Mutating a minibinder against the Permianibacter co-chaperone HscB homolog

The target is the co-chaperone protein HscB homolog from Permianibacter.

Target sequence: MSATHQYFPLFGLPVSFEVDQDELTRRYRELQKSVHPDRYAHAGEREKMLAMSEAARINDAYQTLRDPVKRARYLLELSGGKWQDEQTIADPEFLMAQLELREELEEATDADDLDALEALADRIAKQQQSQEKILAREFSDVDQLHLVNGKREIQKLMFYRKLREETERAISAVMDQL

Starting minibinder: VREFLRLFKSLIRSLFRAVFREFKQGGRRHHHRHDDEEDREIMLRFLLIFFKLYMLMDELLDEEEDDDEEEDRRRR

A model of the two together, with the target as the first chain:
Amino acid sequence: MSATHQYFPLFGLPVSFEVDQDELTRRYRELQKSVHPDRYAHAGEREKMLAMSEAARINDAYQTLRDPVKRARYLLELSGGKWQDEQTIADPEFLMAQLELREELEEATDADDLDALEALADRIAKQQQSQEKILAREFSDVDQLHLVNGKREIQKLMFYRKLREETERAISAVMDQL
Amino acid sequence: VREFLRLFKSLIRSLFRAVFREFKQGGRRHHHRHDDEEDREIMLRFLLIFFKLYMLMDELLDEEEDDDEEEDRRRR
Repeated sequence: MSATHQYFPLFGLPVSFEVDQDELTRRYRELQKSVHPDRYAHAGEREKMLAMSEAARINDAYQTLRDPVKRARYLLELSGGKWQDEQTIADPEFLMAQLELREELEEATDADDLDALEALADRIAKQQQSQEKILAREFSDVDQLHLVNGKREIQKLMFYRKLREETERAISAVMDQL
Repeated sequence: VREFLRLFKSLIRSLFRAVFREFKQGGRRHHHRHDDEEDREIMLRFLLIFFKLYMLMDELLDEEEDDDEEEDRRRR
């Protein structure tokens, strides 16, 4: 059993894709107070090092569980899957959608068309929200998680998040020229 | 070089769309033949290759834009 299997119990949360973000943040703050350097001011060097290590572990677990992409990847690994960063999705419809969205971004950027860029950003945000719901449904039963489908849906969400960031950068660039 | 990369990127996209159209039509036919399954696998391989080439051209265009910006700063 690796230490990564204990992220959910660390925060007193059930192992599931749905996470109460307010409870996660509240528990994180409590845990960080317990390992804060001020509490170890008169402790020996070994005790300070253990506190720092635990603080790092608490932070890693928090960053993993707060982000739906990282949380889904963690759940995939708990279920026996392995994440491979460079894999292309063998989903022809999604590949076409990627090409179409990237062309729209390029055309709007080349024309310095702020209205088109903002409309595209709104469409990407809605698609990201839809993909988040698909991911949540796919991960609704962690015990019966389909590894190939789960990986595919994570990859789709990562694409929409990346494209949204690219579109927002393009909007900022056009606005700086005004 | 930038004009060539943009032209090539556009060509790759056009090829992807053409193969994608055939891929979709093949999947809607009611007749299942051995040749149909082989054709769909080959078309999928081309779609993946064209997509990877498209992304490579896009990356190369980003690098060309960065070089132009650095060169403009040097002239000042």

All structures and mutation effects are inferred from computer predictions, not measured.

Trial 1. F51L and M55V are evaluated together against the starting design, our first baseline, and the predicted effect on binding is unfavorable. Both sit in binder helix 2. Leu51 keeps the target's Leu95, Gln98 and Leu99 but no longer reaches Thr88, while Val55 still meets target Arg102. Binder Leu47 also leaves target Pro92. The smaller side chains may fill the interface less well here, and neither is kept.

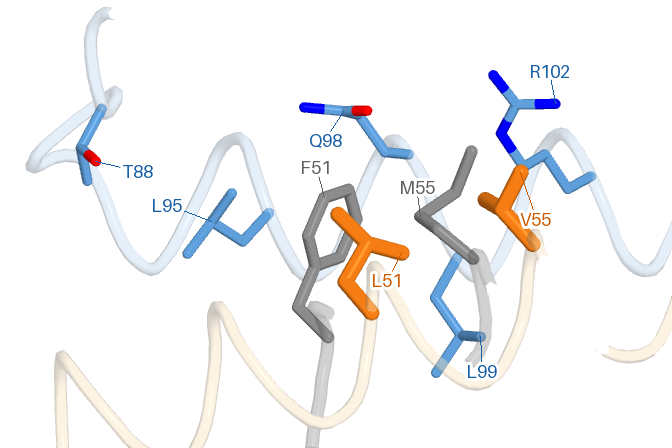
F51L and M55V beside target Thr88, Leu95, Gln98, Leu99 and Arg102, with old side chains gray, new ones orange and target residues blue. Only one of the repeated predictions is pictured each time, with dashes for its possible hydrogen bonds; only those that persist from model to model count as bonds in the text.

Trial 2. K9H, F20V and M55D, compared with the baseline, produce far looser predicted binding. In the baseline, Lys9 of helix 1 forms a salt bridge with target Glu106, Phe20 covers target Pro92, Glu93 and Met96, and Met55 leans on target Arg102. The variant cannot be placed reliably, so its contacts are unknown. Giving up a charge pair and two large nonpolar side chains at once plausibly costs too much. The baseline stays.

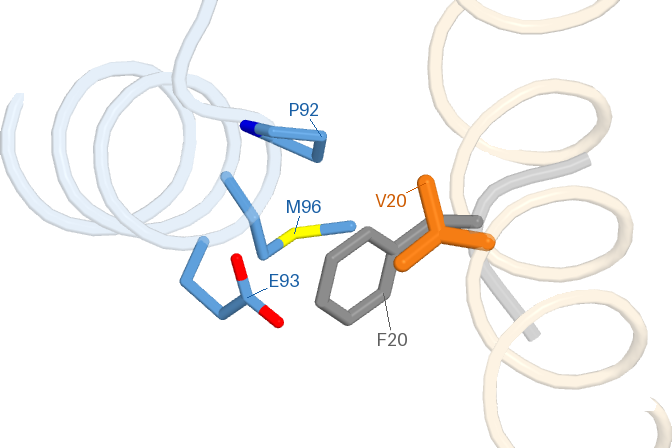
F20V, with the variant overlaid on the baseline's pose, near target Pro92, Glu93 and Met96.

Trial 3. Against the target, the variant with F23W and M55V is predicted to perform on par with the baseline. Trp23 in helix 1 rests on target Pro92 as phenylalanine does, suggesting that either aromatic face suits the proline ring. Val55 only grazes target Arg102, and binder Arg13 gains a salt bridge to target Glu106. Neither mutation is carried forward.

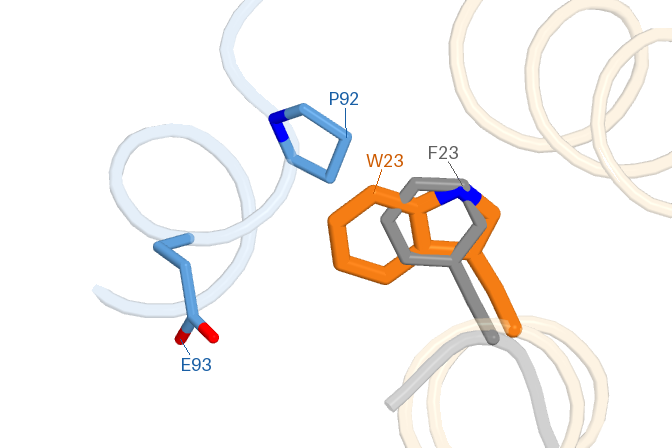
F23W beside target Pro92 and Glu93.

Trial 4. The variant carrying L44E and D62Y performs better than the baseline in the prediction. In helix 2, Asp62 has no steady partner, whereas Tyr62 lies against target Arg169 and hydrogen bonds to it. Glu44 trades leucine's packing on target Pro92 for light contact with Ala90, Asp91 and Pro92. Binder Phe51 and Met55 also reach target Phe159 and Lys162, respectively, and binder Arg13 pairs with target Glu106. The wider footprint around the tyrosine is a plausible cause, although neither mutation is tested alone. Both enter the new baseline.

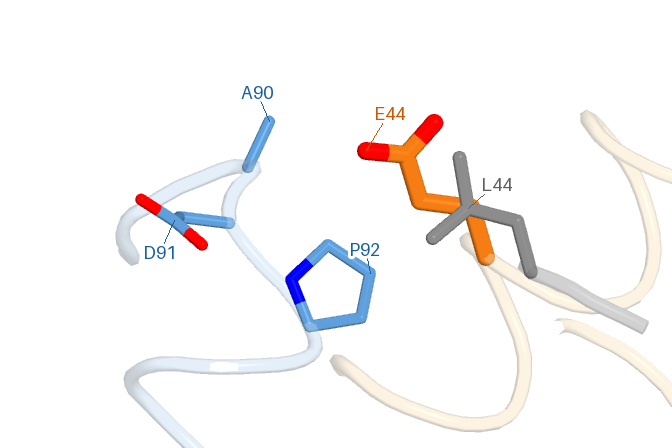
L44E beside target Ala90, Asp91 and Pro92.

Trial 5. F16N, K24R and Y54L are assessed for their effect on binding, and the computed call is strongly unfavorable. In the baseline, Phe16 of helix 1 sits on target Leu95, Met96 and Leu99, Tyr54 of helix 2 meets target Leu99 and Arg102, and Lys24 brushes target Glu93. No dependable arrangement emerges for the variant. A small, polar asparagine is probably a poor match for that hydrophobic patch, though the other mutations may contribute. All are dropped.

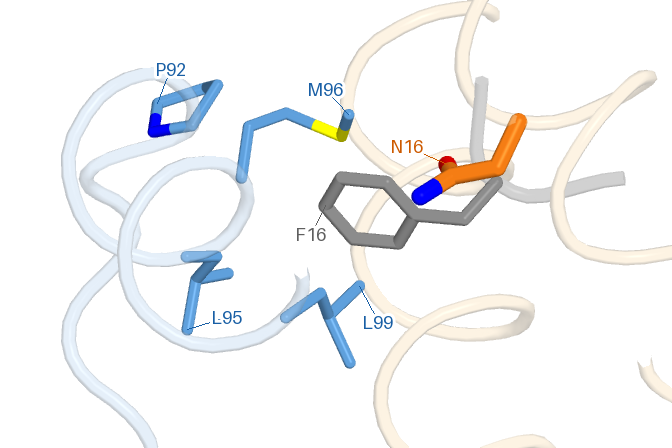
F16N with target Pro92, Leu95, Met96 and Leu99.

Trial 6. F23W and R28N in the binder produce predicted binding equivalent to the baseline's. The larger Trp23 keeps target Pro92 and extends to Glu93, without evident benefit. Position 28, also in helix 1, has no lasting contact with the target as either arginine or asparagine. The baseline is unchanged.

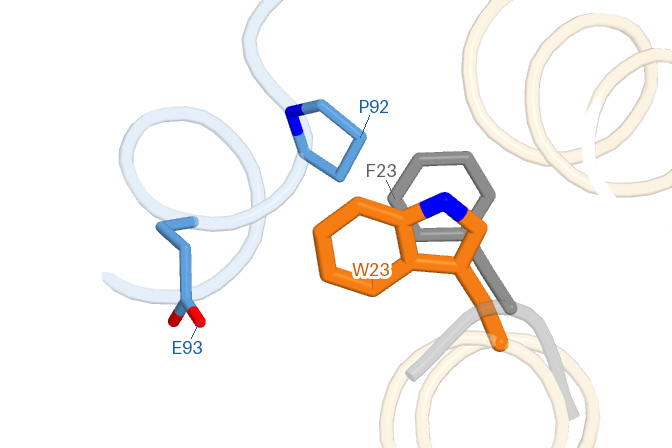
F23W next to target Pro92 and Glu93.

Trial 7. With M55V and E59D, the binder is expected to perform about as well as the baseline. Val55 retains target Arg102 and Lys162, and Asp59, a turn further along helix 2, preserves the salt bridge to Lys162 but lies near the like charge of target Glu166. Packing elsewhere rearranges, with binder Phe51 exchanging target Leu99 for Arg102. The shorter side chains seem tolerated, but neither is adopted.

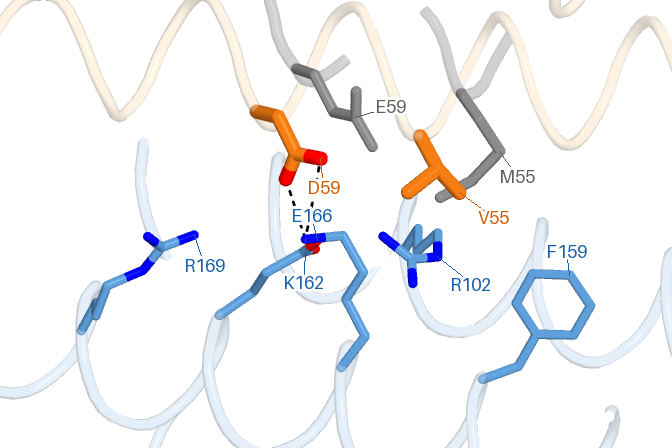
M55V and E59D among target Arg102, Phe159, Lys162, Glu166 and Arg169.

Trial 8. Modelled against the target, the E44N, K52V and Y54W variant fares far worse than the baseline. Asn44 settles on target Pro92, Val52 loses lysine's faint contact with target loop residues Glu86 and Thr88, and Trp54 keeps target Leu99 and Arg102. On the other helix, binder Arg17 leaves target Met96. These modest differences do not explain so large a drop. The baseline stands.

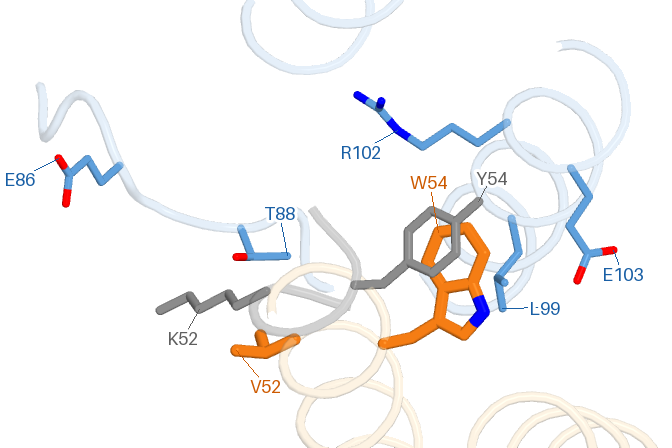
Y54W and K52V near target Glu86, Thr88, Leu99, Arg102 and Glu103.

Trial 9. F20H and D58Y are evaluated together, and the predicted effect on binding is neutral. His20 keeps a ring against target Pro92 and Met96 and hydrogen bonds to Glu93. In helix 2, Tyr58 replaces aspartate's salt bridge to target Arg102 with packing, and removes a negative charge near target Glu166. Salt bridges along helix 1 also change partners. Gains and losses may cancel, and the baseline is retained.

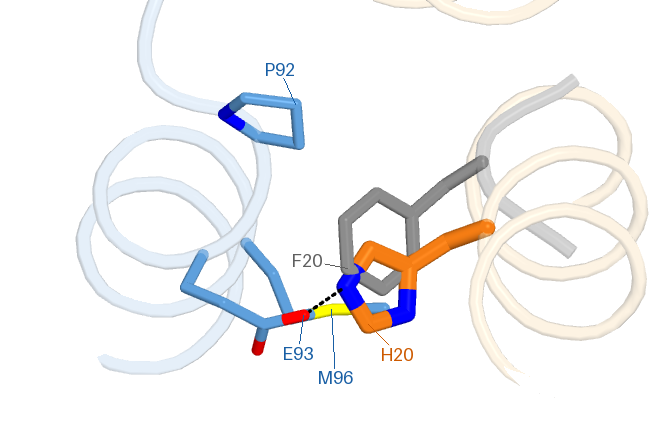
F20H beside target Pro92, Glu93 and Met96.

Trial 10. R6Y, K52L and M55H, relative to the baseline, give much looser modelled binding. Tyr6 in helix 1 cannot keep arginine's salt bridge to target Asp110, Leu52 only skims target Thr88, and His55 loses methionine's hold on target Arg102 and Lys162. The binder shifts, separating its Phe51 from target Phe159 and its Tyr54 from target Arg102. Weakening both helices' attachments together may account for the move. Nothing is kept.

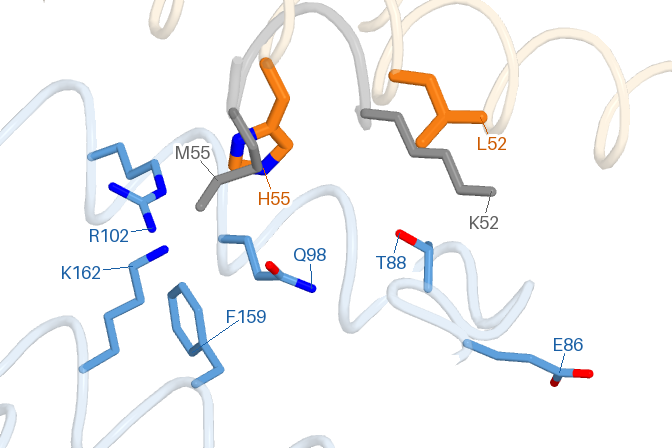
M55H and K52L with target Glu86, Thr88, Gln98, Arg102, Phe159 and Lys162.

Trial 11. Against the target, the R6H, F51W and E59Y variant is predicted to perform worse than the baseline. Trp51 touches the same target residues as phenylalanine: Leu95, Gln98, Leu99 and Phe159. However, His6 loses the salt bridge to target Asp110, Tyr59 loses the one to target Lys162, and binder Met55 also parts from Lys162. The missing charge pairs offer an explanation, though tryptophan's bulk cannot be excluded. The baseline stays.

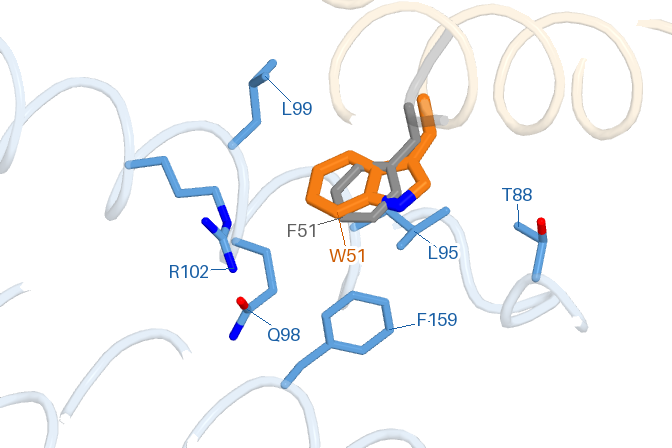
F51W among target Thr88, Leu95, Gln98, Leu99, Arg102 and Phe159.

Trial 12. The variant with E44R and M55E falls behind the baseline in the prediction. Arg44 rests on target Ala90, while Glu55 makes only slight contact with target Arg102 and no longer lies against Lys162. Binder Phe51 loses target Phe159, and binder Glu59 loses its salt bridge to Lys162. An acid might look attractive between two basic residues, but position 55 appears to use their nonpolar stems instead of their charges. Both mutations are discarded.

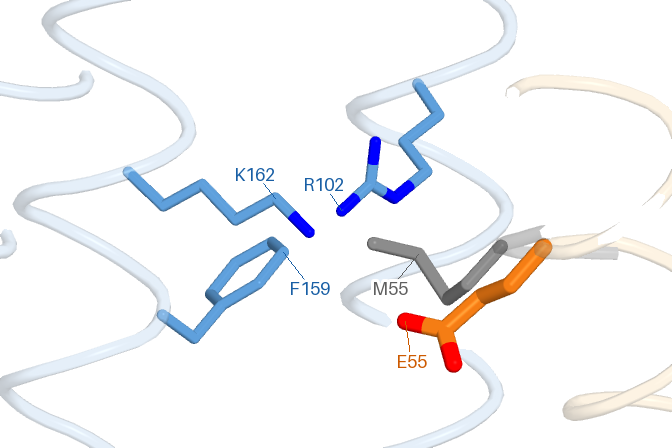
M55E beside target Arg102, Phe159 and Lys162.

Trial 13. F20H and Y54E are assessed for binding, and the computed verdict is strongly unfavorable. His20 makes the same contacts as in trial 9, where it is tolerated, so suspicion falls on position 54. Glu54 gives up tyrosine's packing on target Leu99 and Arg102 and puts a negative charge near target Glu106. Lost packing and repulsion probably act together. The baseline is unchanged.

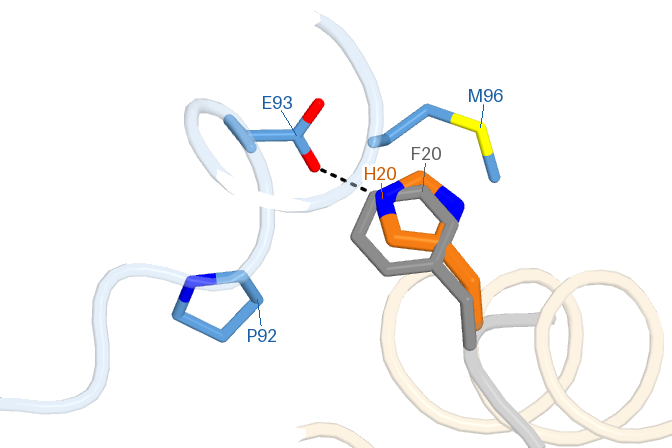
F20H next to target Pro92, Glu93 and Met96.

Trial 14. R13M, F16A and E59Y produce far looser predicted binding than the baseline. Met13 in helix 1 lies against target Leu99, Glu100 and Glu103 but forfeits arginine's salt bridges to Glu103 and Glu106. Ala16 reaches only target Met96, losing Leu95 and Leu99, and Tyr59 again finds no steady partner. Binder Phe20 and Phe23 both lift off target Pro92. Together with trial 5, this suggests that Phe16 seats helix 1, although neither trial isolates it. None is adopted.

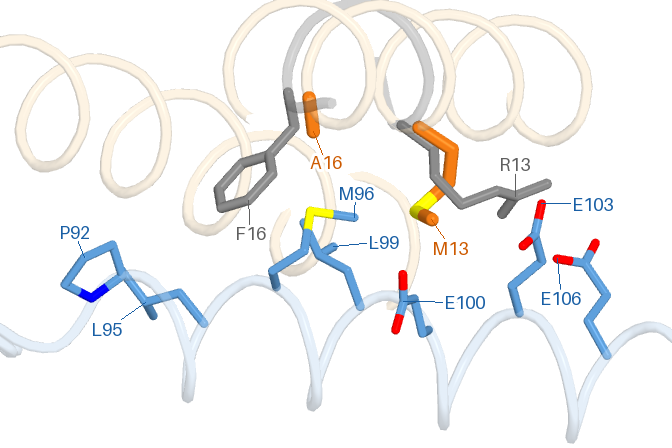
R13M and F16A with target Pro92, Leu95, Met96, Leu99, Glu100, Glu103 and Glu106.

Trial 15. Against the target, the R13K, F23W and F51L variant is predicted to perform better than the baseline. Lys13 keeps the salt bridge to target Glu103, loses Glu106 and adds packing on Leu99, while Trp23 stays on target Pro92. Leu51 releases target Gln98 but holds Leu95, Leu99 and Phe159. Binder Leu48 now meets Leu95 and Phe159 too, and binder Glu59 pairs with target Arg169, though binder Arg6 and Asp58 lose their salt bridges. A better-fitted hydrophobic cluster may outweigh those losses. Since F51L is also part of the unfavorable trial 1, its value may depend on its neighbors. All three mutations join the baseline.

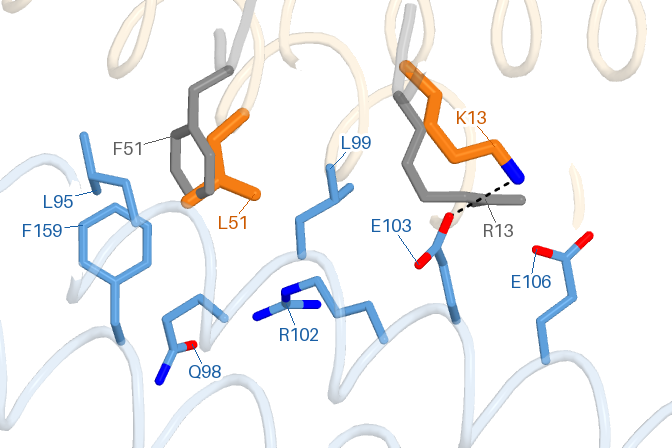
F51L and R13K among target Leu95, Gln98, Leu99, Arg102, Glu103, Glu106 and Phe159.

Trial 16. The variant with F20Y, D58G and E70I does worse than the baseline when modelled. Tyr20 keeps target Pro92, Glu93 and Met96, and position 70, late in helix 2, has no stable contact before or after. Gly58 removes the like charge near target Glu166, yet binder Leu48 and Leu51 both lose target Phe159, and binder Tyr54 loses target Arg102. Glycine tends to destabilize helices, which could loosen this stretch. The baseline stands.

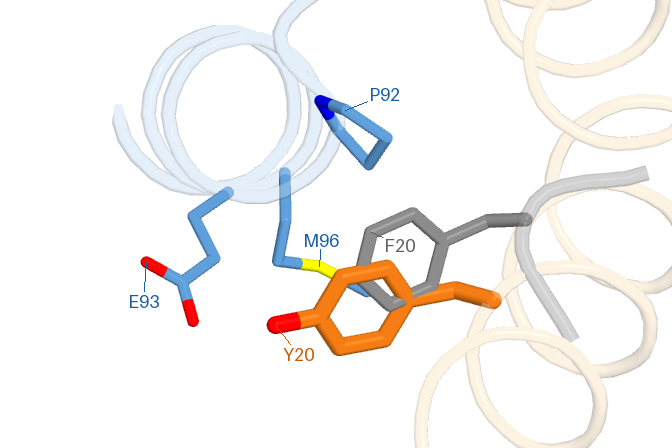
F20Y beside target Pro92, Glu93 and Met96.

Trial 17. F20Y and D58G are evaluated without the change at position 70, and the predicted effect on binding is unfavorable. Tyr20 again matches phenylalanine's contacts, while Gly58 has no steady partner. Binder Leu48, Leu51 and Met55 all lose target Phe159. The decline therefore does not require E70I, and the losses along helix 2 point toward the glycine without ruling out the tyrosine. Neither is kept.

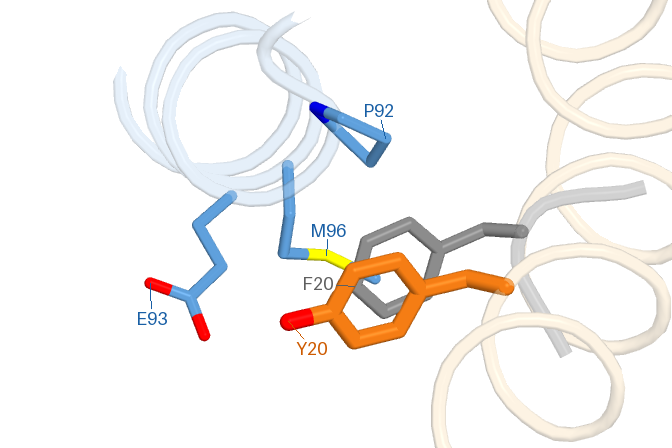
F20Y next to target Pro92, Glu93 and Met96.

The best design overall comes from trial 15. It carries R13K, F23W, L44E, F51L and D62Y, has a confidently modelled interface, and is predicted to bind better than the start.

Final minibinder: VREFLRLFKSLIKSLFRAVFREWKQGGRRHHHRHDDEEDREIMERFLLIFLKLYMLMDELLYEEEDDDEEEDRRRR

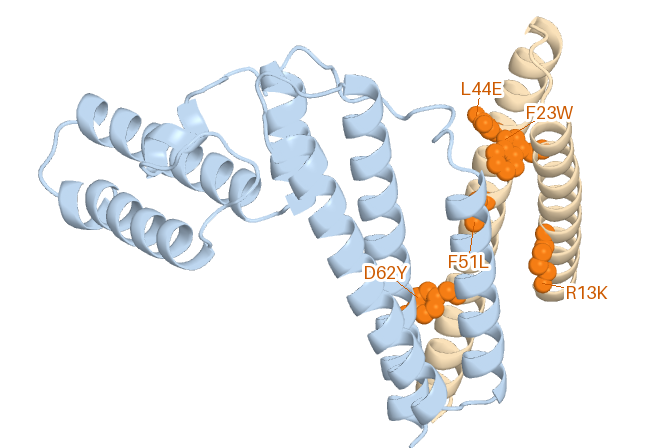
The whole final complex, with the target pale blue, the binder pale orange and side chains that differ from the start as orange spheres.

For this target, the predictions favor a hydrophobic center drawn from both binder helices. Phe16 covers target Leu95, Met96 and Leu99, while rings at binder positions 20 and 23 cover target Pro92. Leucines at binder positions 48 and 51 link target Leu95 with Phe159, and binder Tyr54 spans target Leu99 and Arg102. Binder position 55 suits a nonpolar side chain, with methionine retained and valine tolerated in some combinations.

Around that center, they favor complementary charge: basic residues at binder positions 9, 13, 17 and 24 facing target Glu106, Glu103 and Glu93, and an acid at 59 facing target Lys162 and Arg169. A tyrosine at 62 extends the interface onto that arginine.

The predictions argue against small or polar residues at binder position 16, acids at 54 or 55, tyrosine at 59 and glycine at 58. Each was tried only alongside other mutations, so these cautions remain inferences.